A minibinder for a DUF4178 domain-containing protein

A tyrosine on a strand of the target offers a binder both its aromatic ring and the hydrogen-bonding groups of its backbone. Around it lie a lysine, other aromatic residues, an acidic loop and a serine-glycine-serine loop. The target is a DUF4178 domain-containing protein from Bacteroidota, and its partner is a 78-residue minibinder. Every structure and every judgment of binding here comes from computation, not experiment.

Target sequence: MNTKHSSKIITKLNRDTKEGTIKWEVNRNKPSSLSGSEVLTDNVYTCKVLDKQFRLFKYQSKFYYDEGVYEWTDNFRLEFVDGWGNSEWAFPDNIAIYDLYETVRFKTSNIESFIDKF

Starting binder sequence: VEVLRFPLRPPSGSTDIIEVARRYERALLEEAVELLGLEDAEAEVEVDELSDDVASLDFYFEDGRSVRVIVRARPQPR

A model of the two together, with the target as the first chain:
Amino acid sequence: MNTKHSSKIITKLNRDTKEGTIKWEVNRNKPSSLSGSEVLTDNVYTCKVLDKQFRLFKYQSKFYYDEGVYEWTDNFRLEFVDGWGNSEWAFPDNIAIYDLYETVRFKTSNIESFIDKF
Amino acid sequence: VEVLRFPLRPPSGSTDIIEVARRYERALLEEAVELLGLEDAEAEVEVDELSDDVASLDFYFEDGRSVRVIVRARPQPR
């Protein structure tokens, strides 16, 4: 899948989420695609669109600047998931994944409801 | 076999991902040792290029366990 295709999918997921035509489910199950150095830090979101399931989550890993010099950094992953919960294919890094994550987090929280009443 | 993944900044002026991986070898061994809950363990290491900016370091420990560490060169964290 090339950059154009992946960006289109991410952008469409974001629009559909904002419009309420995609519903995301929330869980805390550690994605099997996380390596031993990658730490789940927040909710895991899943949705089904057509016959494909997506998984979206935030994780942290060490970024090394030099031998023994690192910092923990935030990362975001969007992936296709099979019926057993295994990653079928991970989207390449894209700032649009972060935007999608923030949209999904907002839509799955009580914050929007609070704002509408405030 | 356990897998670890780390992004890292290549040393200034280096374009050889193998050279980059070997520069981080000791730190990456320490990560593998920590993952396995070992102390002061020694390992044989095999370093391979997977692409222009990705390498693997396979650490083989005396107890028969191994850890694959995948590194990706990036200019900045995000």

The tyrosine is target Y64. The binder's first strand and the following loop run along the site, forming backbone hydrogen bonds from V3 to target G36 and from P7 and R9 to target Y64. The binder's first helix faces target K62 and Y64 through E67, while its C-terminal loop reaches target F63, Y65, T73 and D93. Each mutant is compared with the baseline, the best design up to that point.

Y24F, in the binder's first helix, is expected to reduce affinity sharply. Y24 lies against target Y64, Y65, D66 and E67 and hydrogen-bonds to the backbone of Y65 and D66. Phenylalanine keeps the ring but lacks the hydroxyl, and the mutant cannot be placed reliably on the target. The hydroxyl probably fastens the helix to this stretch of backbone, and Y24 stays.

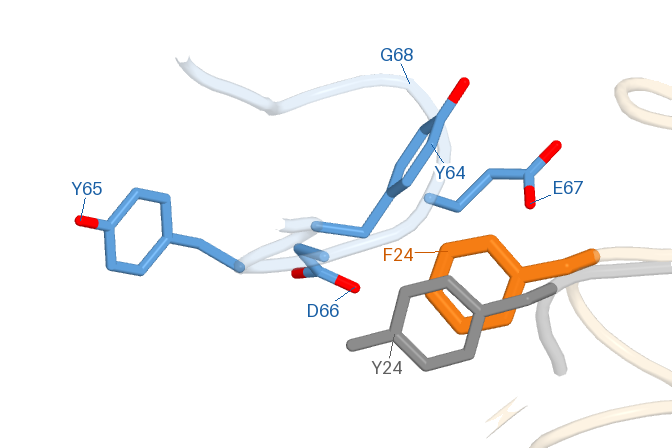
Y24F overlaid on the baseline pose, with the old side chain gray, the new one orange, and target Y64, Y65, D66, E67 and G68 blue. Each close-up shows one of several predicted models, with close polar atoms joined by dashes; some don't hold up in repeat predictions, and the text doesn't count them.

The E30R mutant, altered farther along the same helix, is expected to be a stronger binder. E30 has no lasting contact with the target, whereas R30 forms a salt bridge with target E67. Reversing the charge plausibly helps by putting a long, positive side chain within reach of the acidic loop. This mutant becomes the baseline.

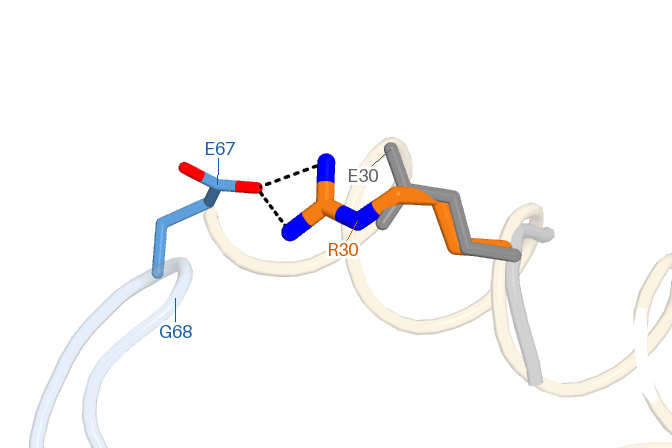
E30R beside target E67 and G68.

Q76S, in the binder's C-terminal loop, leaves predicted affinity about the same. Q76 only grazes target F63, while the smaller serine rests against target Y65. Elsewhere, binder R9 gains a hydrogen bond to the target Y65 backbone and binder R78 a salt bridge with target E71, but binder P77 loses contact with target T73. These shifts may offset one another, and the edit is not kept.

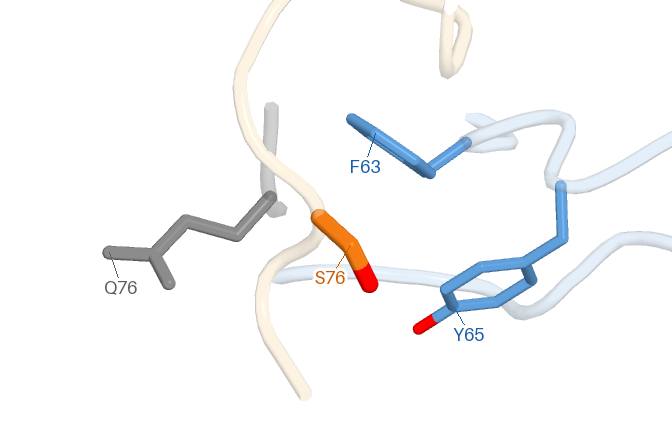
Q76S with target F63 and Y65.

With R74L, in the same loop, the design ranks far lower. R74 leans on target F63 and forms a salt bridge with target D93. Leucine offers a hydrophobic surface without the charge or reach of arginine, and no dependable binding arrangement emerges. Hydrophobicity alone seems insufficient here, so the baseline retains R74.

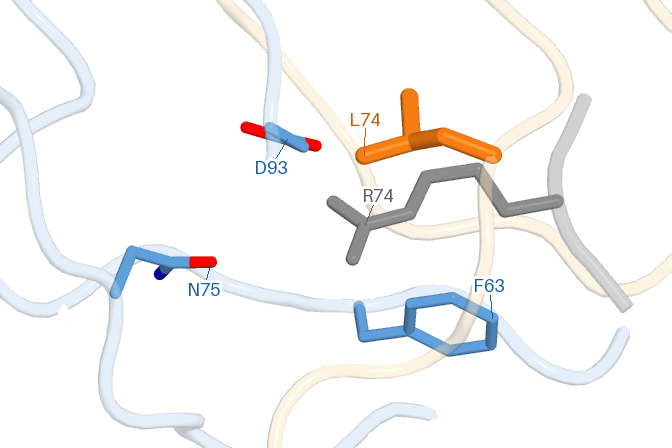
R74L overlaid on the baseline pose, near target F63, N75 and D93.

R74H is expected to give a weaker binder. Histidine preserves the contact with target F63 but loses the salt bridge to D93. Its flat, polar ring may suit this spot better than leucine does, which would explain the smaller penalty, yet neither replaces the charge pairing. Arginine remains.

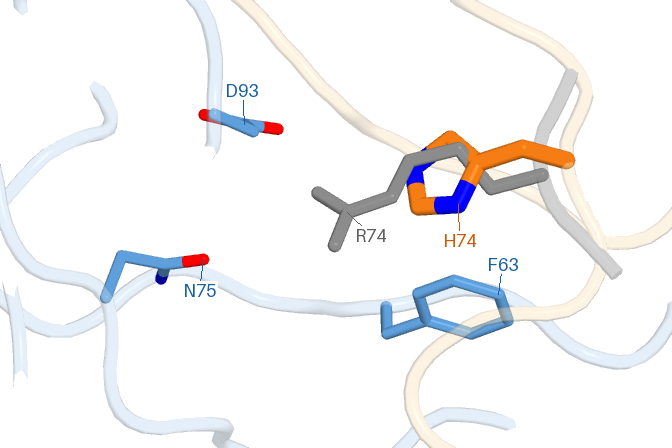
R74H near target F63, N75 and D93.

E31F, in the binder's first helix, ranks far below the baseline. E31 lies along target K62, pairs with its charge and hydrogen-bonds to target Y64. Phenylalanine can supply neither polar interaction, and the mutant's position on the target becomes uncertain. Lost polarity and added bulk may both contribute, and the edit is dropped.

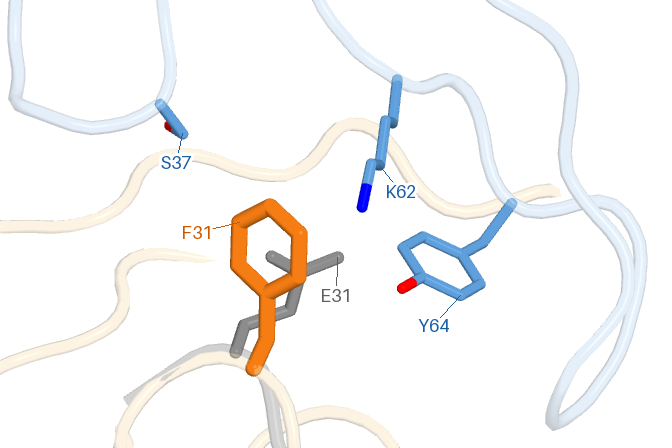
E31F overlaid on the baseline pose, with target S37, K62 and Y64.

A large loss of affinity is expected from F6P, in the binder's first strand. The F6 ring nestles among target S37, K62 and Y64, while the proline mutant yields no convincing complex. Proline removes the aromatic surface, lacks a backbone amide hydrogen and tends to distort strands, so the cause could be packing, strand geometry or both. F6 is retained.

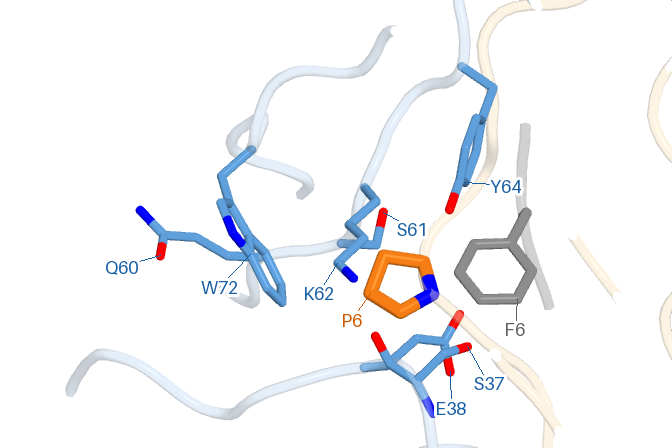
F6P overlaid on the baseline pose, among target residues including S37, K62 and Y64.

The helix mutant E31D is expected to be a much weaker binder. Aspartate keeps both the salt bridge with target K62 and the hydrogen bond to target Y64, but, being a methylene shorter, it no longer lies snugly against K62. The size of the penalty suggests that this position needs glutamate's length as well as its charge. The baseline stands.

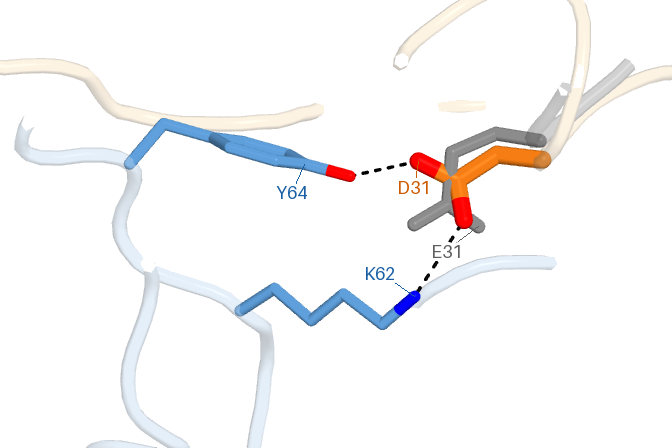
E31D with target K62 and Y64.

E31M is also expected to reduce affinity greatly. Methionine is long and flexible but has no carboxylate to engage target K62 and Y64, and the mutant finds no well-defined place on the target. Taken together, the substitutions at this position imply that neither length nor charge suffices alone. Glutamate, which has both, stays.

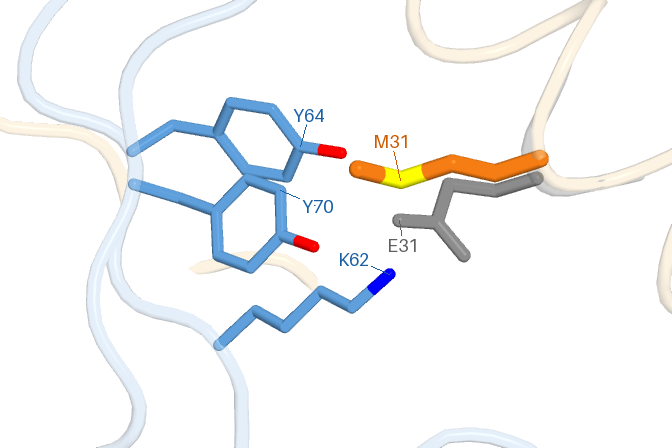
E31M overlaid on the baseline pose, with target K62, Y64 and Y70.

P7D, in the binder's first strand, is expected to enhance affinity. Like proline, aspartate touches target F63 and makes a backbone hydrogen bond with target Y64. The differences appear elsewhere: binder R26 gains a salt bridge with target E67 and binder R72 with target D93, while the backbone of binder A27 loses its hydrogen bond to E67. Replacing a rigid proline may let the binder settle differently, although the local contacts do not explain the gain. P7D joins E30R in the baseline.

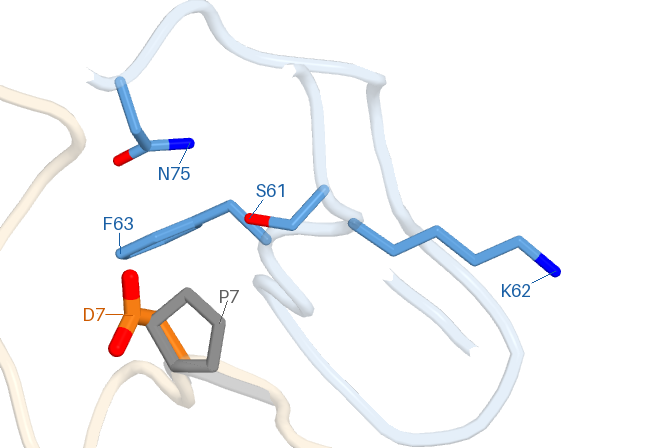
P7D with target S61, K62, F63 and N75.

Q76S, now made on the baseline containing D7, ranks about level with it. This time glutamine and serine alike merely brush target F63. The loop position appears to contribute little in either background, and Q76 is left in place.

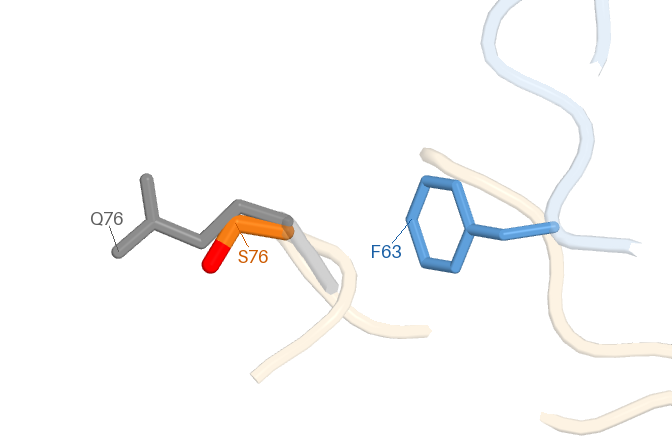
Q76S beside target F63.

The R5T mutant, changed in the first strand, ranks lower. R5 hydrogen-bonds through its backbone to target S35 and S37 and rests against target S35 and E38. Threonine keeps the backbone bonds and adds a hydrogen bond to S35, but the packing disappears, as does the contact of binder L8 with target Y64. The new bond apparently cannot make up for a long, positive side chain beside acidic E38. R5 is kept.

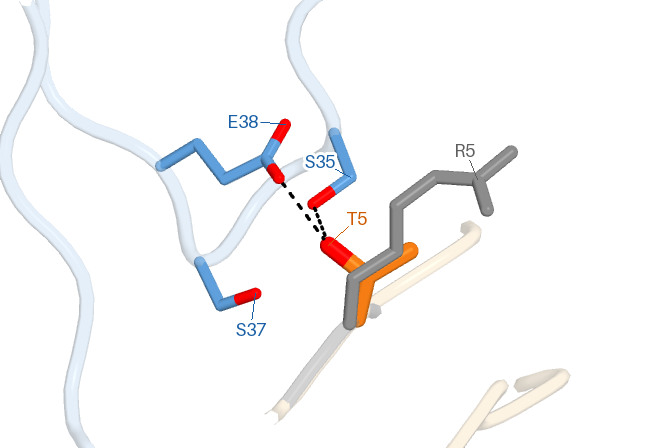
R5T with target S35, S37 and E38.

No appreciable change in affinity is expected from D48E, in the binder's second strand. Neither residue makes a persistent contact with the target, and the charge is conserved, so the interface probably has little to respond to. The edit is not carried forward.

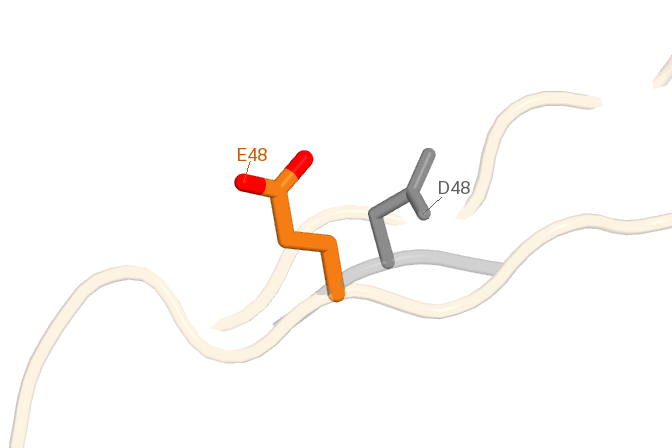
D48E, with no target residue close enough to be drawn.

R23K, in the first helix, is expected to bind about as well as the baseline. R23 forms salt bridges with target D66 and E67, whereas lysine holds no steady contact. Binder R26 and R30 also pair with E67 in the baseline, which may make R23 dispensable. A salt bridge seen in a model is thus not always one the design depends on. The baseline keeps R23.

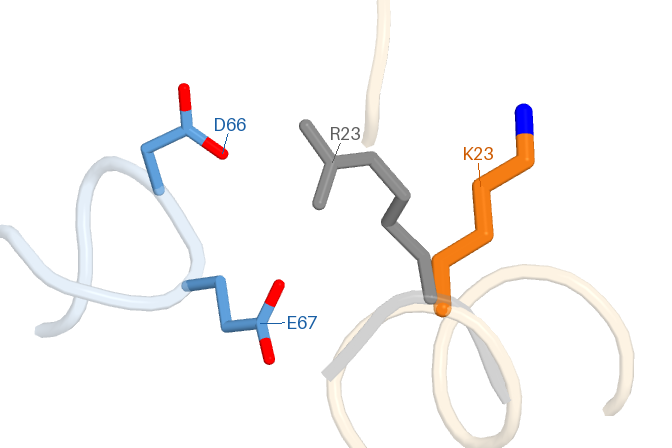
R23K beside target D66 and E67.

V71A, in the binder's fourth strand, leaves the ranking essentially unchanged. Neither valine nor alanine engages the target consistently, and the modelled interface seems to tolerate the smaller side chain. V71 remains.

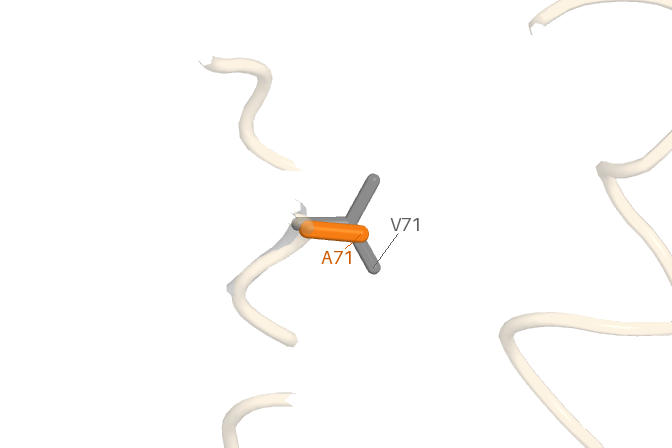
V71A, with no target residue near enough to appear.

L4H, in the first strand, is expected to make a far weaker binder. L4 fits against target G36 and S37. Histidine instead contacts target S35 and hydrogen-bonds to the G36 backbone, and binder L35 comes to touch G36. Meanwhile binder V3 loses its backbone hydrogen bond with G36, and binder R5 loses both its backbone bond and its packing with S35. The polar ring seems to gain its contacts by pulling the strand out of alignment, and the edit is discarded.

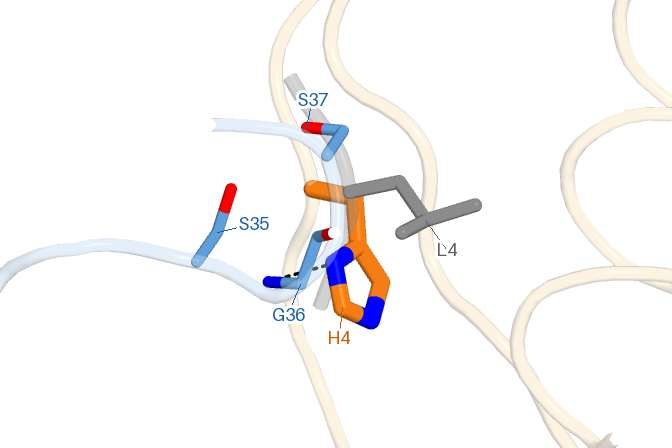
L4H with target S35, G36 and S37.

The best design overall carries E30R and P7D, and it is expected to be a much stronger binder than the starting design.

Final binder sequence: VEVLRFDLRPPSGSTDIIEVARRYERALLREAVELLGLEDAEAEVEVDELSDDVASLDFYFEDGRSVRVIVRARPQPR

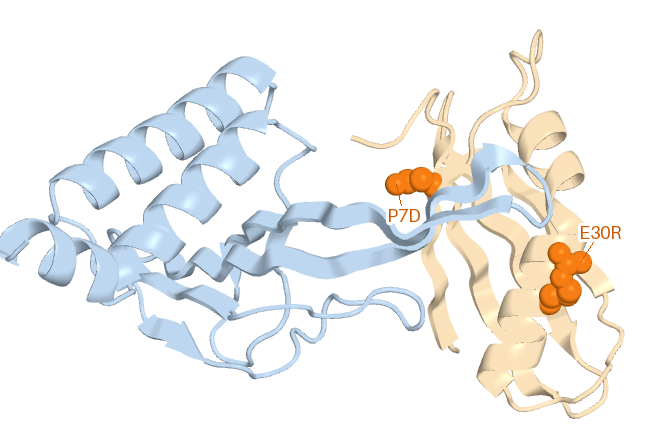
The whole final complex, with the target pale blue, the binder pale orange, and the side chains changed by E30R and P7D as orange spheres.

For this target, the predictions favor a binder whose first strand and following loop hydrogen-bond through their backbone to target S35, G36, S37 and Y64. Along that strand they favor leucine at position 4, a long arginine at 5, an aromatic ring at 6 and aspartate over proline at 7. In the helix, they favor tyrosine at 24, with its hydroxyl available to the target backbone, arginine at 30 facing target E67, and glutamate at 31, with the charge and length to fit target K62 and Y64. Positive charge near target D93 also appears useful: arginine is the best residue tried at binder position 74, although in the final design R72 makes that salt bridge.

The predictions disfavor proline in the first strand, histidine at 4, threonine at 5, loss of the hydroxyl at 24, a shorter or uncharged side chain at 31, and leucine or histidine at 74. The modest edits tried at binder positions 23, 48, 71 and 76 make little difference to predicted affinity.